# Reading a nanobody interface, swap by swap

The target is a PepSY domain-containing protein from Streptomyces, or possibly one domain of it: MRRIDSEQARQIVESGQVMPREELERIAAARHPARQDVLGFEYGEDETAPGRYRFAVEVEDAAGVVWWIELNAHTGEILEEDNSANR

The binder is a 125-residue nanobody that starts as: QVQLVESGGGLVQAGGSLRLSCAASGSDLSRYAVGWYRQAPGKQRELVAAIAGYRLKKYADSVKGRFTISRGNAKNTVYLQMNSLSVEDTAVYYCAAGPSPNVEDISNEDLIDYWGQGTQVTVSS

Modelled complex:
């Protein structure tokens, strides 16, 4: 995933190309329920498929485990996940 | 409400290493994107590195492979490990935080909520 900057991210969200940020965050938080706060996020573009966007987010669960989750920004499908316990 | 305090600056020989620390008081930094900016004499201030969460990192091309940004075990601390230093790295280094957990927002100086006072790094040849 190639990270896109804030201006480009704003443009793809405002154009309706991707799901609203709050919805993508909700899907990620529902995967690992506990804490309300997102630790960090970014939008990215698939390096092999221009115009295909991903949403990457880190969340912390109730046990304090930090999860990295990549979603298809267009559909909300979870594409990858990992956590601090595997590191 | 958040006060940022940088430490770890100083004088170092070219080829050497330094580790800068940014510590927050009044709140933790885990919910902010945090960046290191630097300003050399006669130059504009530039973003050097940024982190959001633990894995979302961004580096200026001039420091990739030499500098590493990380969060400490404590939620209120961020580090910048600087290796293979050269004279061109001489600058005042500033810790910056906010406005959001988006690592790309830290690149826009106008959006930064909190700045530290800066710590001098001087690399002698």
């Amino acid at each position: 995933m190639r990270r896109i900057d804030s201006e480009q991210a704003r443009q793809i969200v405002e154009s309706g190309q991707v799901m609203p940020r709050e919805e993508l965050e909700r899907i990620a938080a529902a995967r690992h329920p506990a804490r309300q706060d997102v630790l960090g996020f970014e939008y990215g573009e698939d390096e092999t498929a221009p115009g295909r966007y991903r949403f990457a987010v880190e969340v912390e669960d109730a046990a304090g485990v930090v999860w990295w989750i990549e979603l298809n920004a267009h559909t909300g499908e979870i594409l990858e996940e990992d956590n601090s316990a595997n590191r | 409400q958040v006060q940022l305090v940088e430490s770890g600056g100083g004088l170092v020989q070219a080829g050497g290493s330094l580790r800068l620390s940014c510590a927050a008081s009044g709140s933790d930094l885990s919910r902010y994107a945090v960046g290191w900016y630097r300003q050399a004499p006669g130059k504009q201030r530039e973003l050097v590195a940024a982190i959001a969460g633990y894995r979302l990192k961004k580096y200026a091309d001039s420091v990739k492979g030499r500098f590493t940004i990380s969060r400490g075990n404590a939620k209120n601390t961020v580090y910048l490990q600087m290796n293979s230093l050269s004279v061109e790295d001489t600058a005042v280094y500033y810790c910056a935080a906010g406005p959001s957990p988006n690592v790309e927002d830290i690149s826009n100086e106008d959006l930064i909520d909190y700045w530290g006072q800066g710590t001098q790094v001087t690399v002698s040849s």

The site centres on the target's strands, which carry Arg3, Val38 through Glu42, Glu58, Glu60, Val66, Trp68 and Asp82. Helices add Ser6 and Arg21, while loops supply Asp5, Arg35 through Asp37, and Arg87.

Every structure and outcome here is computed, not measured. Numbering runs sequentially along each chain, without an antibody scheme. Each step alters the working design, the best nanobody so far, and only improvements carry forward.

## 1. N102D and E104D

Problem: In CDR3, Asn102 rests on target Phe41, while Glu104 lies along target residues Arg3 to Ser6, pairing with Arg3. Is the N102D/E104D variant worth synthesizing, judging by predicted binding?

Solution: Likely yes. Predicted binding improves, and both swaps join the working design. Both aspartates hydrogen-bond to target Ser6, and the Arg3 salt bridge survives, though a few other contacts disappear. Better anchoring at Ser6 may explain it, but neither swap can take sole credit.

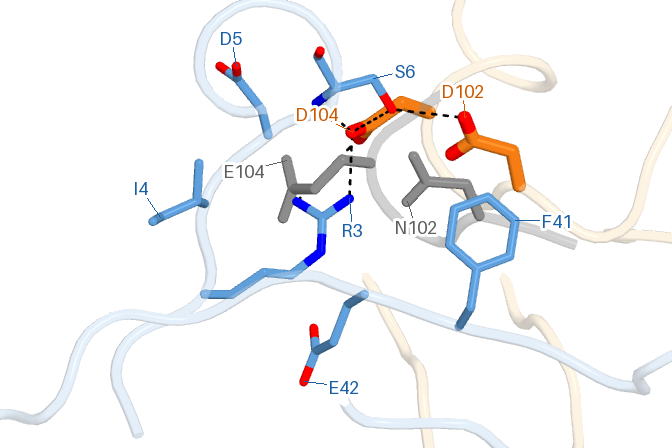
N102D and E104D, with old side chains gray, new ones orange, and target residues, including Arg3, Ser6 and Phe41, blue. In every panel, a dashed line is a polar contact in that particular model; the text follows the consensus of the predictions, so the two can differ.

## 2. D104S

Problem: Asp104 pairs with target Arg3, touches Asp5 and hydrogen-bonds to Ser6. Would D104S make the binder better?

Solution: Probably not; it looks far worse. The nanobody can no longer be placed reliably. Serine has no charge to offer Arg3, which suggests that the salt bridge matters.

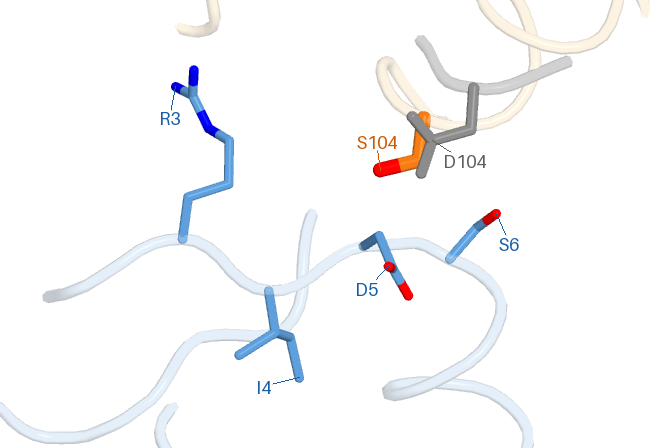
D104S beside target residues Arg3 to Ser6.

## 3. R55E

Problem: In CDR2, Arg55 forms a salt bridge with target Asp82 and touches Glu58, Trp68 and Arg87. Does R55E improve the computed affinity?

Solution: No, predicted affinity drops sharply. Glutamate still touches Glu58 and Trp68, but the bridge is gone and binder Leu56 loses Trp68. Target Glu58 and Asp82 probably repel another acid.

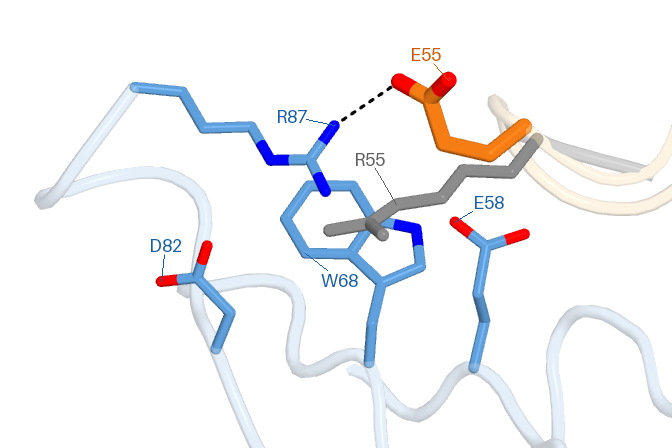
R55E among target Glu58, Trp68, Asp82 and Arg87.

## 4. R31V and D104W

Problem: Arg31 in CDR1 pairs with target Asp37, near Arg35, while Asp104 holds target Arg3 and Ser6. Is R31V/D104W worth making?

Solution: No, it is predicted to bind much worse. No trustworthy pose emerges. Both swaps remove a salt-bridging charge, a plausible cause, though their effects cannot be separated.

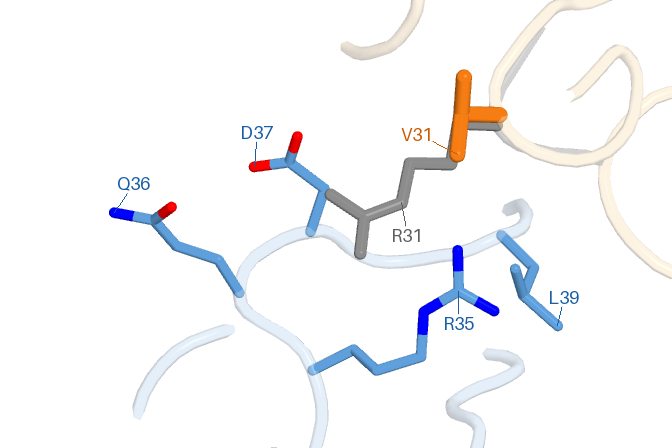
R31V near target Arg35, Asp37 and Leu39, with the variant laid onto the earlier design's pose.

## 5. P101Y

Problem: Pro101 in CDR3 sits against target Val38 and Phe41. Would P101Y make a better binder?

Solution: Probably not; it looks worse. Tyrosine touches target Asp37, Val38 and Leu39 but leaves Phe41. Giving up that aromatic contact may cost more than the new ones repay.

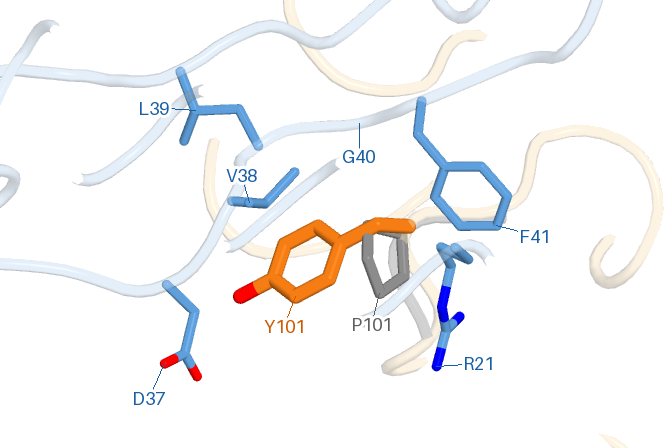
P101Y beside target residues Asp37 to Phe41.

## 6. G53H

Problem: Gly53 in CDR2 hydrogen-bonds to target Leu39, backbone to backbone. Can we expect G53H to raise affinity?

Solution: No, computed affinity falls. The nanobody adopts a different pose, with His53 against target Arg3. The close backbone approach probably leaves little room for a side chain.

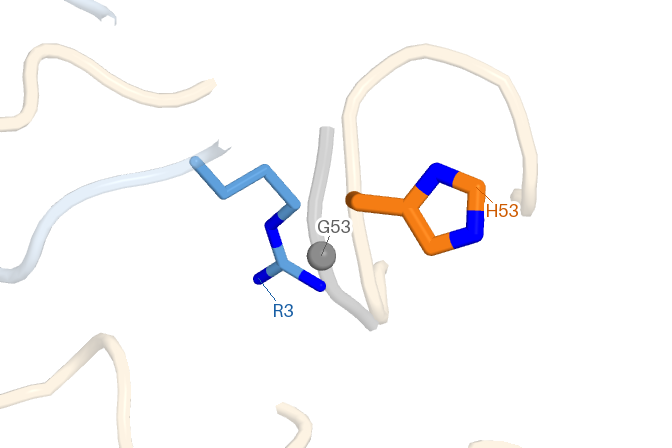
G53H near target Arg3, with the old binder laid onto the new pose.

## 7. D28G and S30L

Problem: In CDR1, Asp28 has no lasting partner on the target, and Ser30 only grazes target Leu39. Does D28G/S30L merit synthesis?

Solution: Probably not; predicted binding is about unchanged. Leu30 now settles against Leu39, but the pair of swaps brings no clear benefit.

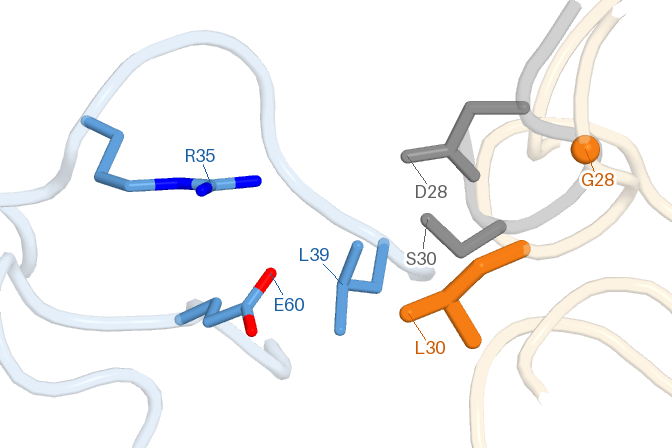
D28G and S30L near target Arg35, Leu39 and Glu60.

## 8. Y54F

Problem: Tyr54 in CDR2 lies on target Leu39 and Val66, and its backbone hydrogen-bonds to Glu58. Would Y54F help?

Solution: Probably not; it looks worse. Phenylalanine keeps those contacts and adds target Ala85, so the contacts do not explain why the hydroxyl is preferred.

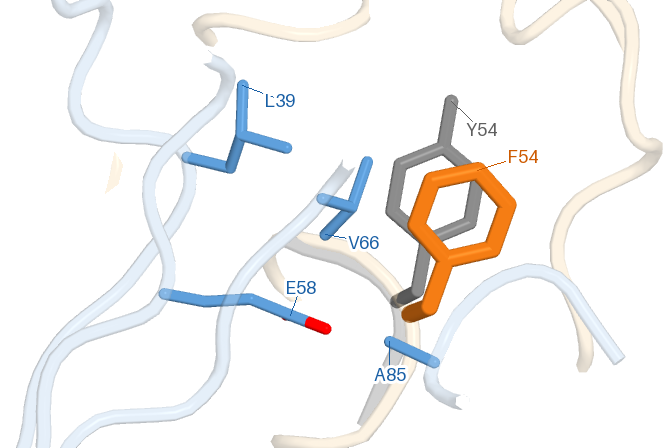
Y54F among target Leu39, Glu58, Val66 and Ala85.

## 9. L56I

Problem: Leu56 in CDR2 nestles against target Gly40, Phe41, Glu42 and Trp68. Does L56I improve the modelled affinity?

Solution: Yes, predicted affinity improves, and the working design takes the swap. Isoleucine touches the same residues. Its branching closer to the backbone may fit this strand surface better, though the contacts alone show no reason.

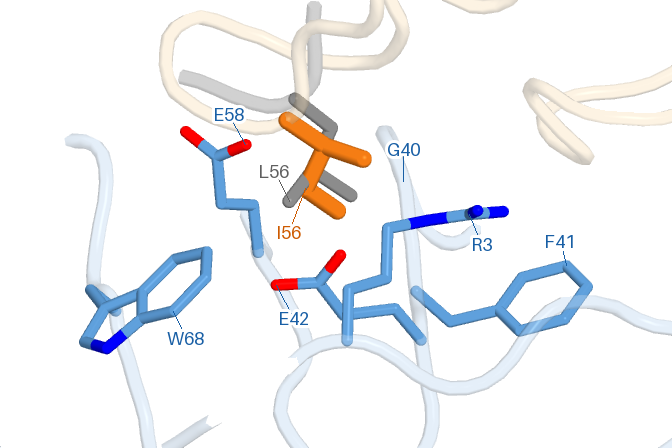
L56I against target Gly40, Phe41, Glu42 and Trp68.

## 10. R31Q and V103P

Problem: Arg31 now leans on target Gln36, and Val103 in CDR3 brushes target Arg3. Is R31Q/V103P worth synthesizing?

Solution: No, its computed binding is far weaker. Gln31 hardly reaches Gln36, and Pro103 only skims target Arg3 and Phe41. The lost arginine, a loop constrained by proline, or both could be responsible.

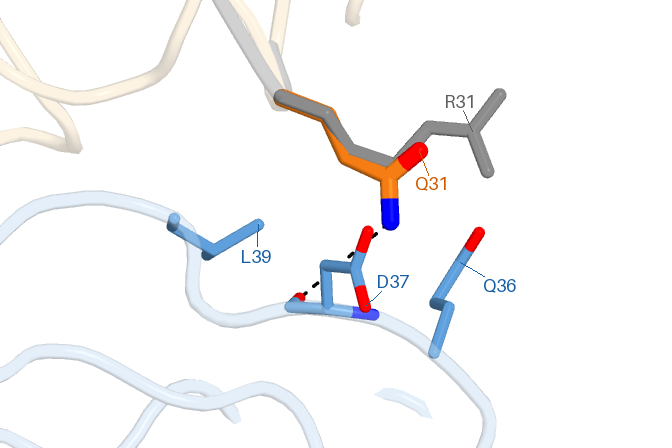
R31Q near target Gln36, Asp37 and Leu39.

## 11. S30I

Problem: Ser30 makes only glancing contact with target Leu39. Would S30I make the binder better?

Solution: Probably not; it looks unchanged. Isoleucine rests on Leu39, as leucine does in step 7. Extra hydrophobic contact here seems to add little.

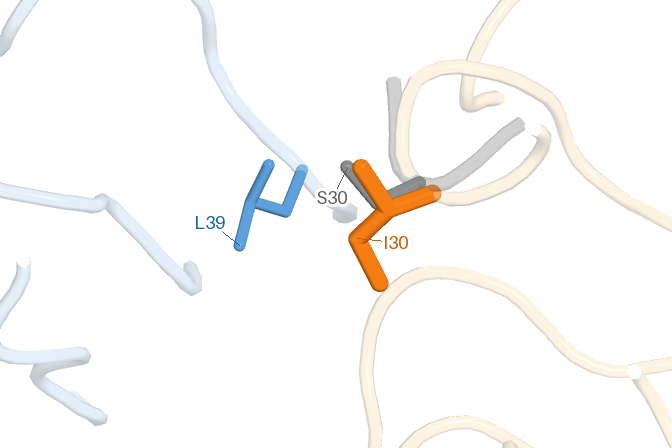
S30I beside target Leu39.

## 12. D102F

Problem: Asp102 hydrogen-bonds to target Ser6 and touches Phe41. Does D102F strengthen predicted binding?

Solution: No, modelled affinity drops steeply. The ring touches both residues but cannot make the hydrogen bond, and binder Asp104 loses contact with target Asp5. Bulk seems a poor substitute for a small acidic anchor.

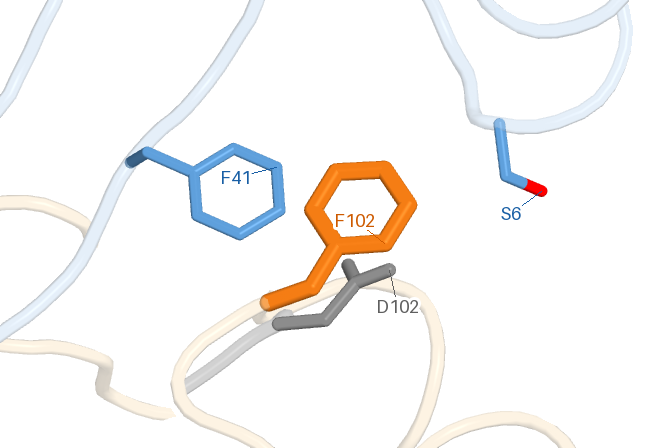
D102F beside target Ser6 and Phe41.

## 13. P101K and D102E

Problem: Pro101 and Asp102 both touch target Phe41, and Asp102 also bonds to target Ser6. Is P101K/D102E worth making?

Solution: No, it is expected to bind more weakly. Lys101 pairs with target Asp37 and Glu102 with target Arg21. However, position 102 loses its Ser6 bond, and binder Gly53 loses its backbone bond to target Leu39. Those losses may outweigh the new salt bridges.

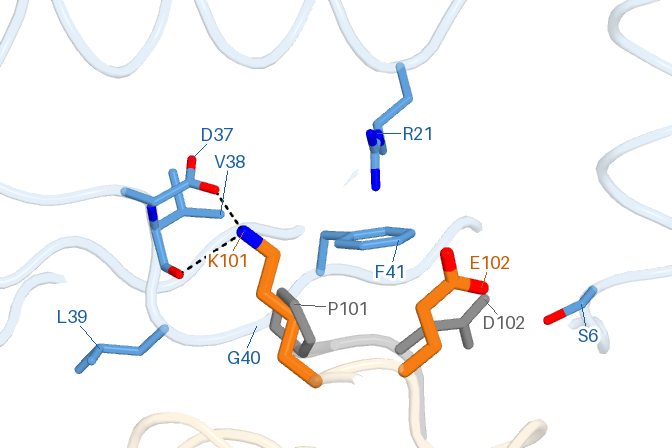
P101K and D102E among target Ser6, Arg21, Asp37 and Phe41.

## 14. P101K

Problem: The working design still has Pro101 against target Phe41. Would P101K alone make it better?

Solution: Probably, yes, so the swap carries forward. Lysine lies along target Asp37, Val38, Leu39 and Phe41, with a backbone hydrogen bond to Phe41, and binder Arg31 gains contacts too. Unlike tyrosine, lysine extends its reach while keeping Phe41, which may explain the gain. The comparison points to D102E as the liability in step 13.

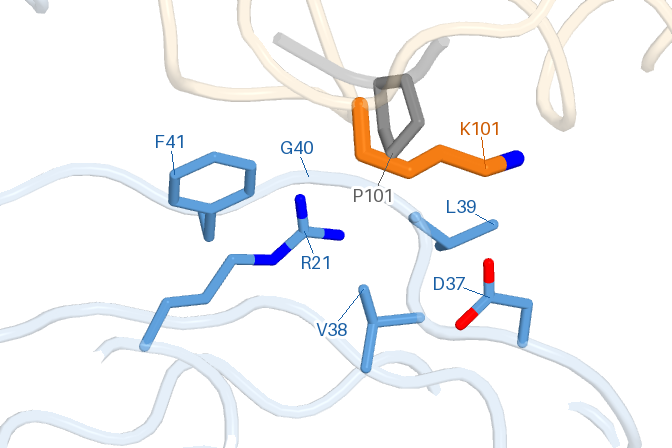
P101K beside target residues Asp37 to Phe41.

## 15. D102N

Problem: Asp102 still holds target Ser6 and Phe41. Can we expect D102N to improve affinity?

Solution: No, predicted affinity falls a long way. Asparagine keeps both contacts, so they do not explain the drop, although binder Arg31 loses some of its own. The negative charge itself probably matters.

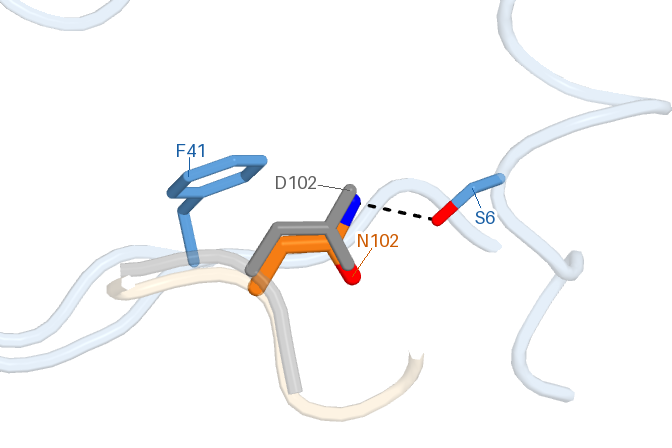
D102N beside target Ser6 and Phe41.

## 16. R55Y and D102M

Problem: Arg55 pairs with target Asp82 and touches Glu58 and Trp68, while Asp102 meets target Ser6 and Phe41. Does R55Y/D102M merit synthesis?

Solution: No, predicted binding is much weaker. Tyr55 touches target Glu58, Val66 and Arg87, leaving Asp82 and Trp68, and Met102 lacks the Ser6 hydrogen bond. Either lost charge could contribute.

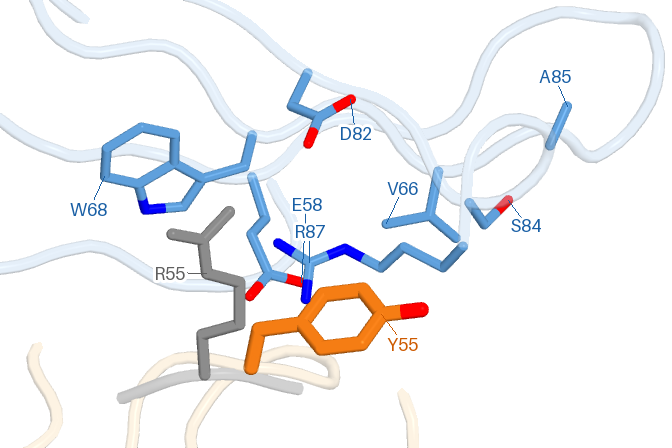
R55Y among target Glu58, Val66, Trp68, Asp82 and Arg87.

## 17. R31V and Y54S

Problem: Arg31 now pairs with target Glu60 and contacts Gln36, Asp37 and Leu39. Tyr54 covers target Leu39 and Val66. Would R31V/Y54S help?

Solution: Probably not; it looks worse. Valine only brushes Gln36 and Leu39. Serine gains a hydrogen bond to target Glu58 but gives up the ring's packing. Both smaller side chains plausibly cover too little, though the blame cannot be divided.

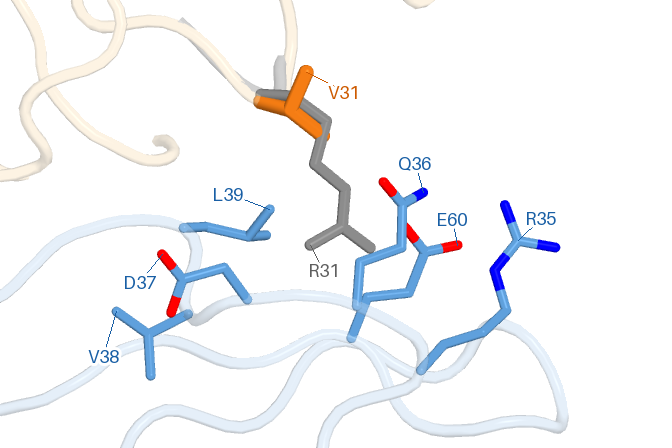
R31V near target Gln36, Asp37, Leu39 and Glu60.

## What this target wants

The best design comes from step 14. It carries L56I, P101K, N102D and E104D, and is predicted to bind far better than the start, with a confidently modelled interface.

Its sequence is: QVQLVESGGGLVQAGGSLRLSCAASGSDLSRYAVGWYRQAPGKQRELVAAIAGYRIKKYADSVKGRFTISRGNAKNTVYLQMNSLSVEDTAVYYCAAGPSKDVDDISNEDLIDYWGQGTQVTVSS

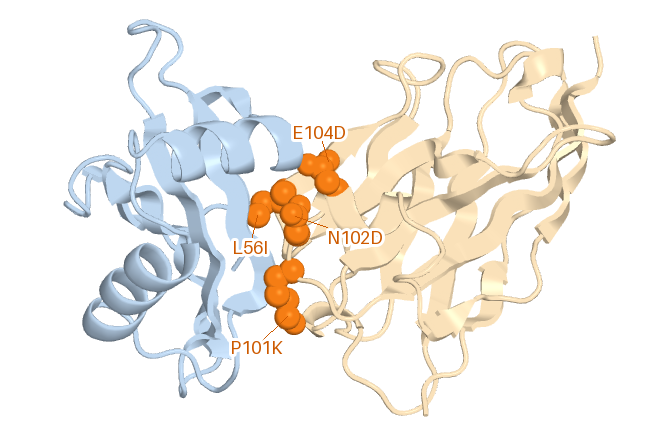
The final complex, with the target pale blue, the binder pale orange and side chains that differ from the start as orange spheres.

In CDR3, the predictions favor short acids at 102 and 104, both bonded to target Ser6, with the latter also paired to Arg3. They prefer lysine at 101, stretched along the target from Asp37 to Phe41.

In CDR2, they favor glycine at 53 against the target's backbone, tyrosine at 54 over target Leu39 and Val66, arginine at 55 for target Asp82, and isoleucine at 56 against target Phe41 and Trp68. In CDR1, Arg31 looks worth keeping, although it is never changed alone, while hydrophobic side chains at 30 add little.

The swaps to avoid, on these predictions, are those that remove the anchoring charges, crowd position 53 or enlarge position 102, even when they bring new contacts.